# Antibody substitutions against a Sphingobium hemerythrin domain

The target was a hemerythrin domain-containing protein from Sphingobium, possibly just one domain of it: MDIDELRRQHADVIAIAEQLAEAVADDTQPRSVSALRWRLARLLLAHLAIEDDHFYPAMLARGNAAARATASRFQSEMGTLSAAFTRYMAAWTDPEIAAQWPRFCVETRAILAALGRRVEQENVLLYPLAPPDWHRRSRVLPSRTSA

The starting antibody Fv, with heavy (HC) and light (LC) chains each numbered sequentially: VH: DVQLQESGPSLVKPSQTLSLTCSVTGDSIISDYWSWIRKFPGNRLEYMGYVGYDGGTNYNPSLKSRISITRDTSKNQYYLDLNSVTTEDTATYYCANGNFEYWGQGTLVTVSA VL: DIVLTQSPATLSVTPGNSVSLSCRASQSVELDLHWYQQKSHESPRLLIKYASRRESGIPSRFRGRGRGTRFRLSINSVETEDFGMYFCQQDMSEPKTFGGGTKLEIK

Co-folded model of the target and the binder:
Amino acid sequence: MDIDELRRQHADVIAIAEQLAEAVADDTQPRSVSALRWRLARLLLAHLAIEDDHFYPAMLARGNAAARATASRFQSEMGTLSAAFTRYMAAWTDPEIAAQWPRFCVETRAILAALGRRVEQENVLLYPLAPPDWHRRSRVLPSRTSA
Amino acid sequence: DVQLQESGPSLVKPSQTLSLTCSVTGDSIISDYWSWIRKFPGNRLEYMGYVGYDGGTNYNPSLKSRISITRDTSKNQYYLDLNSVTTEDTATYYCANGNFEYWGQGTLVTVSA
Amino acid sequence: DIVLTQSPATLSVTPGNSVSLSCRASQSVELDLHWYQQKSHESPRLLIKYASRRESGIPSRFRGRGRGTRFRLSINSVETEDFGMYFCQQDMSEPKTFGGGTKLEIK
């Protein structure tokens, strides 16, 4: 497993999610979002598949007690985010978006918040617990650079 | 803005089922997991459980035989049922999202004969 | 269950002074420790997540520190709006648990 690559994937997904969040910030001003939504879907679902199919099982099999406990909890709480995002994409076709822009904005902001929470919890709580040889560089000492 | 509001009876008799509703506005309940927490007299907080993205549940083992958390996505509501209550279940009940970022205002439920 | 022990139970302070609240876990929770404020007649309010990350809108006078089993919440230059209850909460192990609270009150 390559934790630095997983972190890079998070950064890529968040960058697109931020663009989509900006596009839906104004419930009164419809914008074209199809390209952003397709880019997000491709990157996010591929990332979640890597995590759900490979990273989480590897953490459960080879992590220490804290890593296994955290991975197990995240799986229970957030393991179905991929399915939730897929349902969100299927429910919001281009005709539905055009017909109900304000409702689309509310639901889009909600699913992006759920994505942001998963990314943040993984970056802060789970990825640091991964076996040392899954990190390509020396760990940064958290207390030296934290605010 | 996301808002949560608890509703239900303020008085329940021992041995009955306590049933509460959480109404969520400003968010869709399908996009998060949703929790119940209670605060006893004396300021002790207890996590009760959640209902998740797919309707699956996770309960505090101390309540597992008595608790049920369900949802209705068409009404954007989720529910608490607590069976066989005693006076020790007297508490303020809160609904909250899964990471406890948003809380309802709380509703006091008294269990008394 | 992971027991979170908060101390002191009550902390009396004159506004303008600084305080530090303690939360101790019965076993390691790594960084999975969060702080809440609850004022009279209000819901709990998330202040600090992951031991040290302030939520949006929380004043910089609130600071969290710790990892593992020992955590502190500091409030620099306490303001009158800061009085109320403070709770720590862990997510490391099910069931999620809260500390018994620290009451911050005017001296």

All structures and effects on binding were predicted by computer rather than measured.

## 1. HC Asn97Trp + LC Met92Glu

HC Asn97, in CDR-H3, grazed target Arg117, while LC Met92, in CDR-L3, lay loosely against target Ala66, Ala69, Thr70 and Arg73. The pair of substitutions was predicted to weaken binding greatly, and the starting design remained the parent.

The mutant could not be placed reliably on the target. A bulky tryptophan may have crowded the interface, or glutamate may have suited the alanine-rich patch poorly, but the two effects could not be separated.

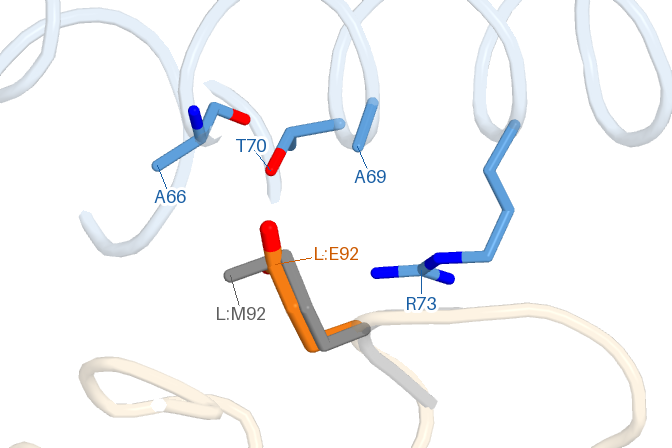
LC Met92Glu is overlaid on the parent's pose by target Ala66, Ala69, Thr70 and Arg73, with the old side chain gray, the new one orange and target residues blue. Dashes in these pictures mark polar contacts in a single prediction; the discussion ignores those that don't recur across predictions.

## 2. LC Ser52Ile

LC Ser52, in CDR-L2, had no consistent contact with the target. Predicted affinity for the Ser52Ile mutant went down sharply, and the parent was kept.

No dependable complex emerged, and the contacts did not explain why. One possibility is that branched isoleucine disturbed the loop carrying LC Tyr50 and Arg53, both partners of target Glu120.

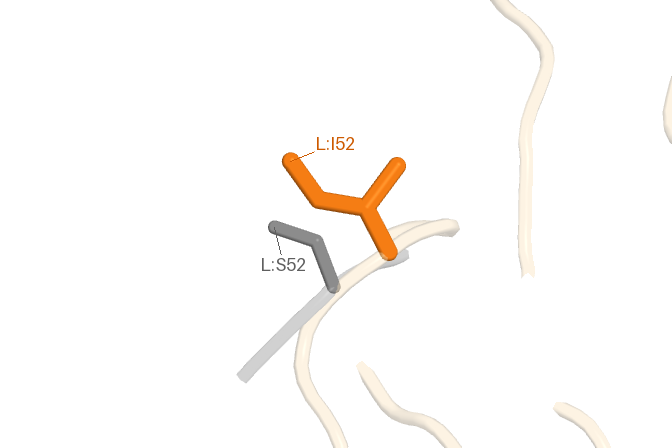
LC Ser52Ile is shown, with no target residue near enough to draw.

## 3. HC Ser28Leu + HC Tyr33Gly

In CDR-H1, Ser28 brushed target Glu107, and Tyr33 both hydrogen-bonded to and rested against target Glu77. With these substitutions, the complex was expected to form far less readily, so neither was kept.

The mutant's position on the target was uncertain. Glycine offers neither a hydroxyl nor a ring, which made the loss of tyrosine the likelier cause, although leucine could have contributed.

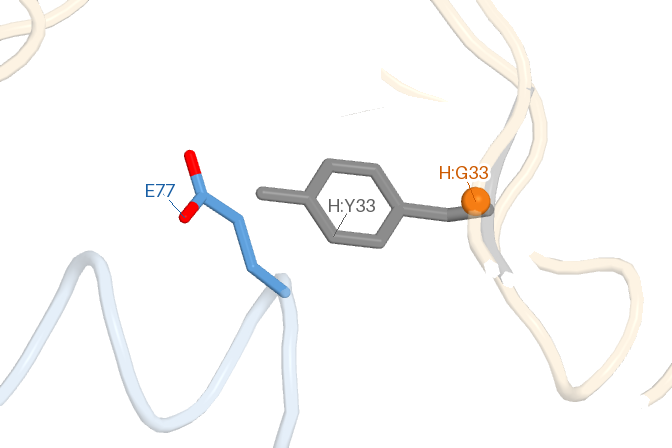
HC Tyr33Gly is overlaid on the parent's pose beside target Glu77.

## 4. LC Lys49Glu

LC Lys49, a framework residue, formed a salt bridge with target Glu120. As modelled, Lys49Glu was a large loss for binding, and the parent stood.

There was no trustworthy pose to inspect. Reversing the charge would have set one carboxylate against another, probably turning attraction into repulsion. Framework residues can matter as much as loops.

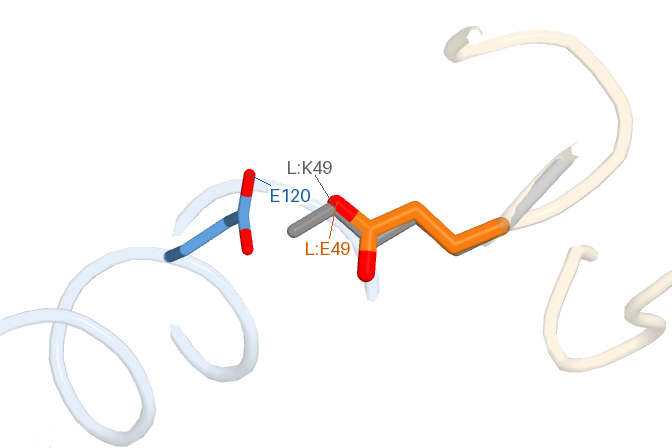
LC Lys49Glu is overlaid on the parent's pose beside target Glu120.

## 5. HC Tyr53Thr

HC Tyr53, in CDR-H2, lightly touched target Glu77, Met78, Thr80, Leu81, Ala84, Arg87 and Ala114. With Tyr53Thr, predicted binding weakened severely, and the tyrosine stayed.

This mutant also lacked a convincing binding arrangement. Threonine was probably too short to cover the same surface, suggesting that individually faint contacts can add up.

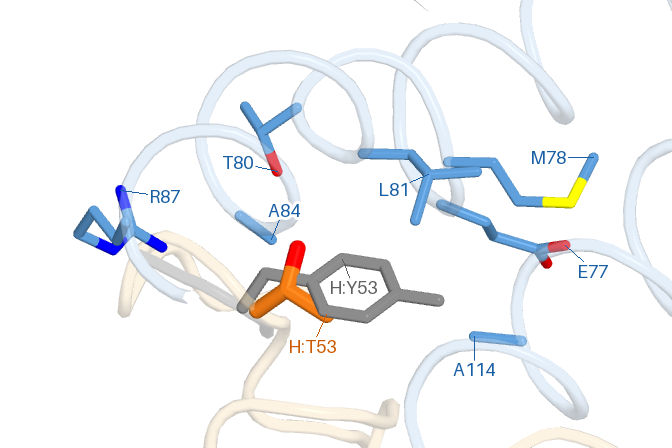
HC Tyr53Thr is overlaid on the parent's pose among target Glu77, Met78, Thr80, Leu81, Ala84, Arg87 and Ala114.

## 6. HC Ser28Arg + LC Asp32Gly

HC Ser28 sat at the fringe of target Glu107. LC Asp32, in CDR-L1, formed a salt bridge with target Arg73 and packed against target Leu125. Together the substitutions had essentially no effect on predicted binding and were not adopted.

HC Arg28 merely grazed target Glu107, and LC Gly32 lost the salt bridge, keeping only faint contact with target Leu125. LC Glu30 left target Leu129, and LC Tyr50 lost its hydrogen bond to target Glu120. However, LC Leu31, Lys49 and Glu94 gained packing against target Val124, Glu120 and Arg73, respectively, which may have compensated.

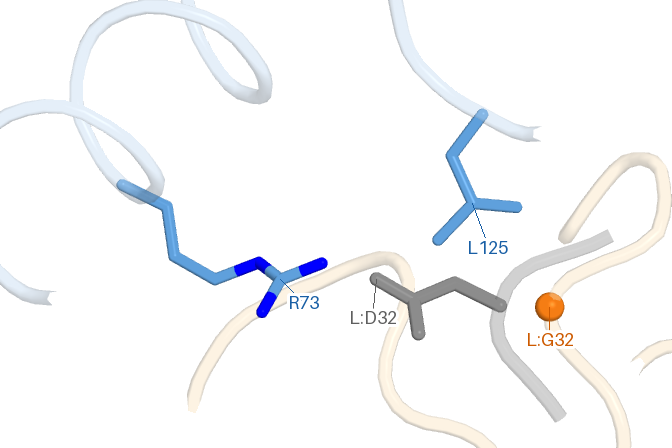
LC Asp32Gly is shown with target Arg73 and Leu125.

## 7. LC Asp91Gly

LC Asp91, in CDR-L3, packed against target Arg73 and hydrogen-bonded to it through the backbone. Predicted affinity for the Asp91Gly mutant went up, and it became the parent.

Glycine kept the backbone bond and gave up the packing, so the contacts alone did not explain the gain. Aspartate had made no salt bridge here, and removing a poorly paired charge may have lowered the cost of shedding water.

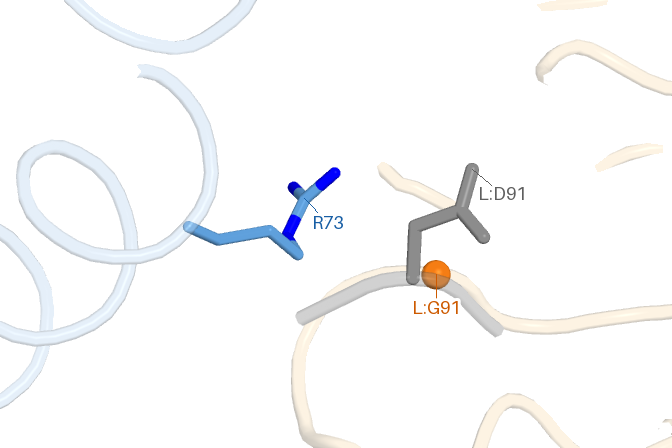
LC Asp91Gly is shown with target Arg73.

## 8. HC Ile30Ser

HC Ile30, in CDR-H1, made only glancing contact with target Ala84. After Ile30Ser, the complex was predicted to form more readily, and the substitution was carried forward.

Serine touched target Ala84 just as lightly, but HC Tyr53 now packed against target Leu81. The smaller residue may have helped indirectly by letting that ring settle.

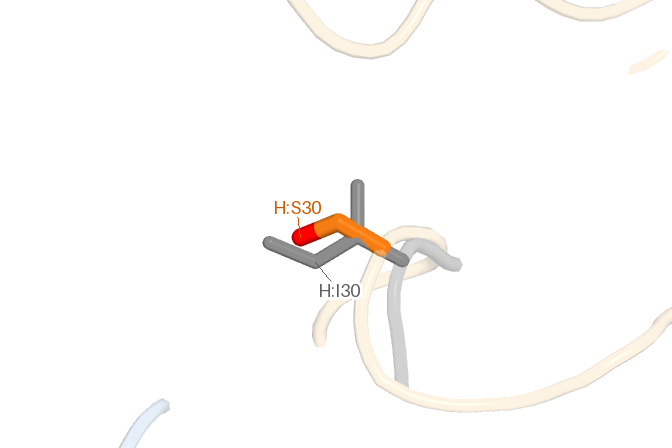
HC Ile30Ser is shown, with no target residue close enough to appear.

## 9. HC Ser31Phe + LC Glu94Asp

HC Ser31, in CDR-H1, packed against target Ala110 and Ile111. LC Glu94, in CDR-L3, lay against target Arg73 and near the like charge of target Glu77. By the calculation, the pair was a gain for binding, and both substitutions entered the parent.

HC Phe31 extended the packing to target Ala84 and Tyr88, and its backbone hydrogen-bonded to target Arg117. LC Asp94 stopped packing on target Arg73 but remained near Glu77. HC Asp32 gained packing on target Arg117, and LC Met92 a backbone bond to target Arg73. HC Tyr50 lost its bond to the backbone of target Ser76, and LC Tyr50 its packing on target Gln121.

An aromatic ring covering a largely nonpolar patch was a plausible explanation, though this mutant alone could not assign the credit.

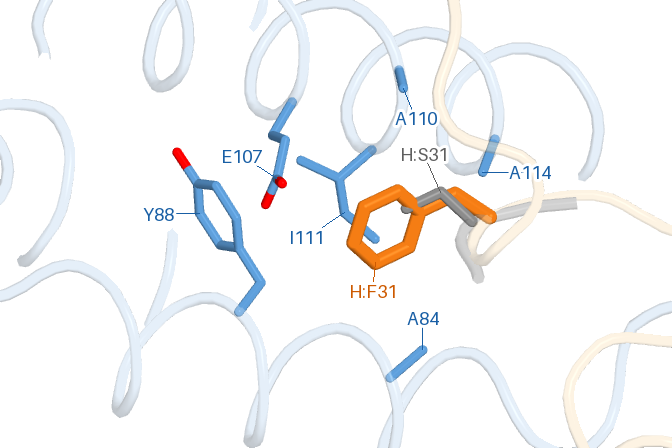
HC Ser31Phe is shown with target Ala84, Tyr88, Glu107, Ala110, Ile111 and Ala114.

## 10. HC Tyr33Glu + LC Asp94Gln

Both old residues faced target Glu77: HC Tyr33 with a hydrogen bond and packing, LC Asp94 with a nearby like charge. With this pair, modelled binding weakened, and the parent was retained.

LC Gln94 hydrogen-bonded to target Glu77, but HC Glu33 scarcely reached it. HC Tyr50 lost its hold on target Ser76 and Glu77, and HC Phe31 slipped off target Tyr88. HC Ser28 gained a hydrogen bond to target Glu107, and LC Arg53 packed on target Val124. Trading tyrosine for an acid beside another acid probably outweighed these gains, although neither substitution was tested alone.

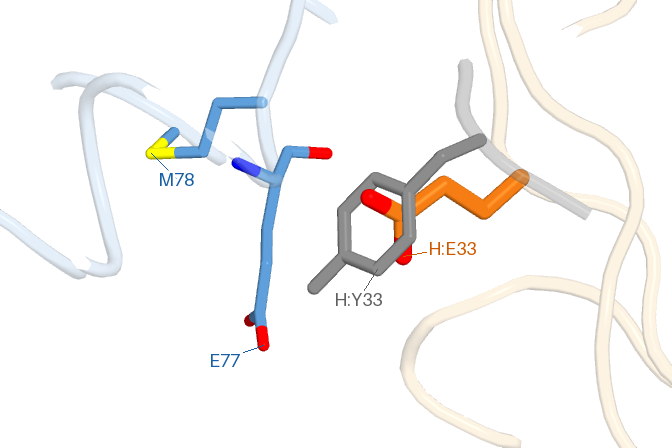
HC Tyr33Glu is shown with target Glu77 and Met78.

## 11. HC Phe31Gly

HC Phe31 covered target Ala84, Tyr88, Ala110 and Ile111, with a backbone bond to target Arg117. Phe31Gly weakened predicted binding and was set aside.

Glycine preserved the backbone bond but lost all of that packing, while LC Tyr50 regained contact with target Gln121. This pointed to the ring as a real contributor.

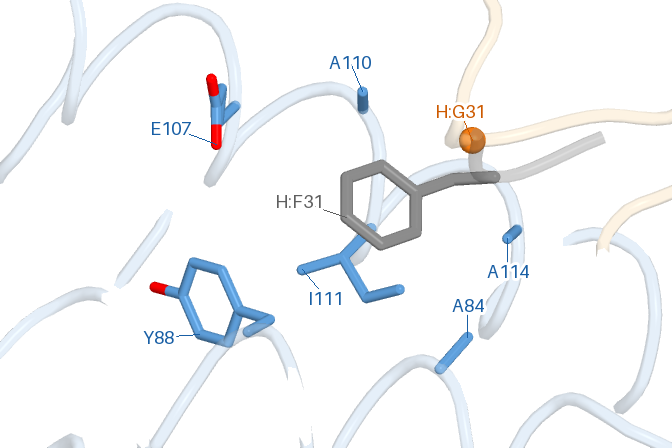
HC Phe31Gly is shown with target Ala84, Tyr88, Glu107, Ala110, Ile111 and Ala114.

## 12. HC Ser28Asp

In this parent, HC Ser28 skimmed target Glu107 and Ala110. Predicted affinity for the Ser28Asp mutant stayed about the same, and serine was kept.

Aspartate packed against target Glu107 while bringing a like charge close to it. The effects may have cancelled, or water may have screened the charges at this peripheral position.

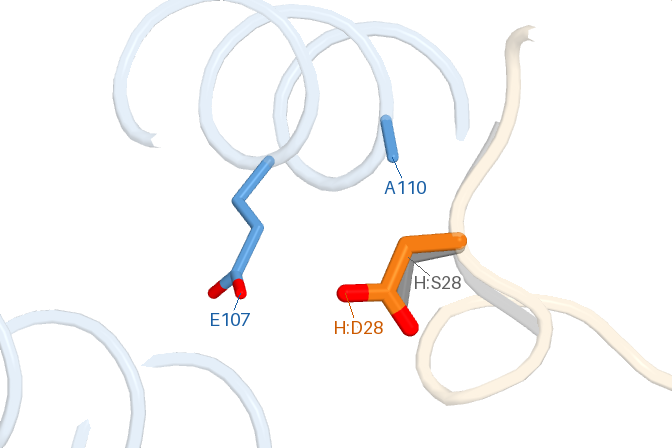
HC Ser28Asp is shown with target Glu107 and Ala110.

## 13. LC Gly91Gln

LC Gly91 contributed a backbone hydrogen bond to target Arg73. With Gly91Gln, the complex was expected to form about as readily, and the parent was unchanged.

The bond survived. LC Met92 lost its own backbone bond to target Arg73, LC Lys96 was no longer near that like charge, and HC Phe31 gained packing on target Glu107. Since the larger glutamine was tolerated, glycine's earlier advantage over aspartate probably reflected charge more than size.

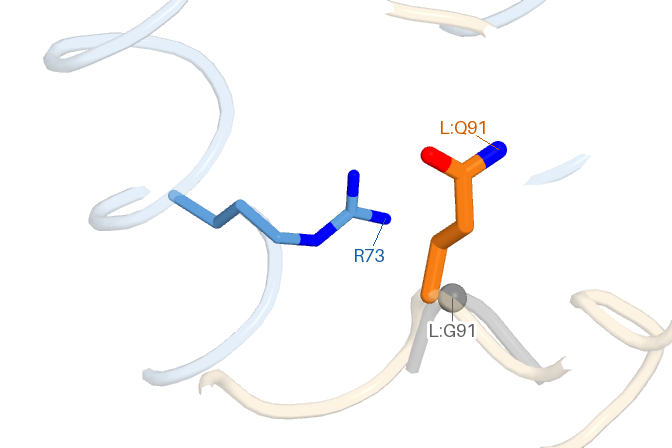
LC Gly91Gln is shown with target Arg73.

## 14. HC Phe31Ser

This substitution restored the starting serine where HC Phe31 spanned target Ala84, Tyr88, Ala110 and Ile111. In the prediction, Phe31Ser was a loss for binding, so phenylalanine stayed.

Serine kept the packing on target Ala110 and Ile111 and the backbone bond to Arg117, but no longer packed on Ala84 or Tyr88. HC Tyr50 recovered its bond to the backbone of target Ser76. Because LC Asp94 was still present, this comparison isolated the benefit of phenylalanine, most likely its wider nonpolar coverage.

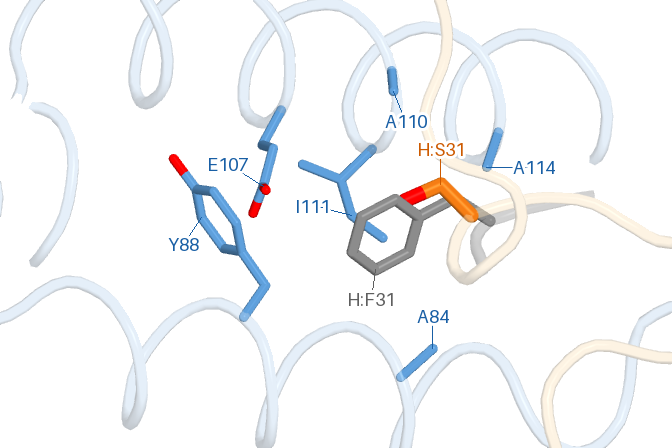
HC Phe31Ser is shown with target Ala84, Tyr88, Glu107, Ala110, Ile111 and Ala114.

## 15. HC Glu101Trp

HC Glu101, in CDR-H3, formed a salt bridge with target Arg117. With Glu101Trp, computed binding held roughly steady, and the parent was retained.

Tryptophan lost the bridge and only brushed target Glu120. HC Asp32 also paired with target Arg117, perhaps making a second acid dispensable.

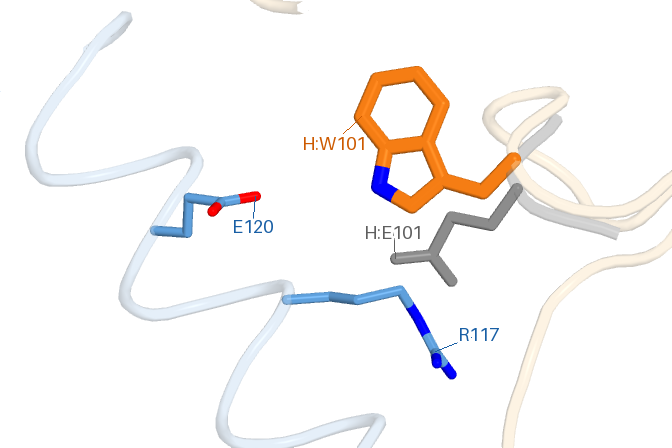
HC Glu101Trp is shown with target Arg117 and Glu120.

## What the predictions favored

The best design was mutant 9, carrying HC Ile30Ser + HC Ser31Phe + LC Asp91Gly + LC Glu94Asp. It was predicted to bind far better than the start, with a confidently modelled interface.

Its sequence was: VH: DVQLQESGPSLVKPSQTLSLTCSVTGDSISFDYWSWIRKFPGNRLEYMGYVGYDGGTNYNPSLKSRISITRDTSKNQYYLDLNSVTTEDTATYYCANGNFEYWGQGTLVTVSA VL: DIVLTQSPATLSVTPGNSVSLSCRASQSVELDLHWYQQKSHESPRLLIKYASRRESGIPSRFRGRGRGTRFRLSINSVETEDFGMYFCQQGMSDPKTFGGGTKLEIK

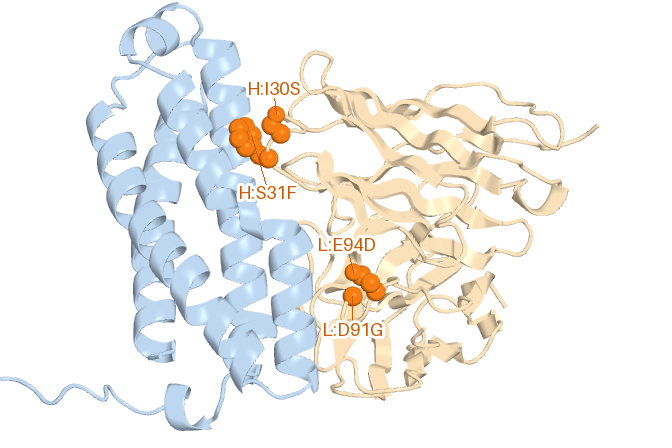
The whole final complex is shown with the target pale blue, the binder pale orange and side chains that differ from the start as orange spheres.

On this helical surface, the predictions favored aromatic coverage: phenylalanine at HC 31 over target Ala84, Tyr88, Ala110 and Ile111, and tyrosine at HC 53 against target Thr80 and Leu81, with a small serine at HC 30. They also appeared to favor tyrosine at HC 33 for target Glu77, though it was only replaced in double mutants. HC Tyr50, LC Tyr50 and LC Lys96 supplied further contacts around target Glu77 and Glu120 but were never varied.

Among the charges, the clearest predicted preference was for lysine at LC 49, opposite target Glu120. The salt bridges from HC Glu101 to target Arg117 and from LC Asp32 to target Arg73 seemed more negotiable, the latter judged only from a double mutant. LC 91 met target Arg73 through its backbone and did best uncharged, while HC 28 tolerated some variation and the value of LC Asp94 remained unresolved.

The predictions argued against an acid at LC 49, isoleucine at LC 52, the HC Asn97Trp + LC Met92Glu combination, and small side chains in place of the rings at HC 31, HC 53 and probably HC 33.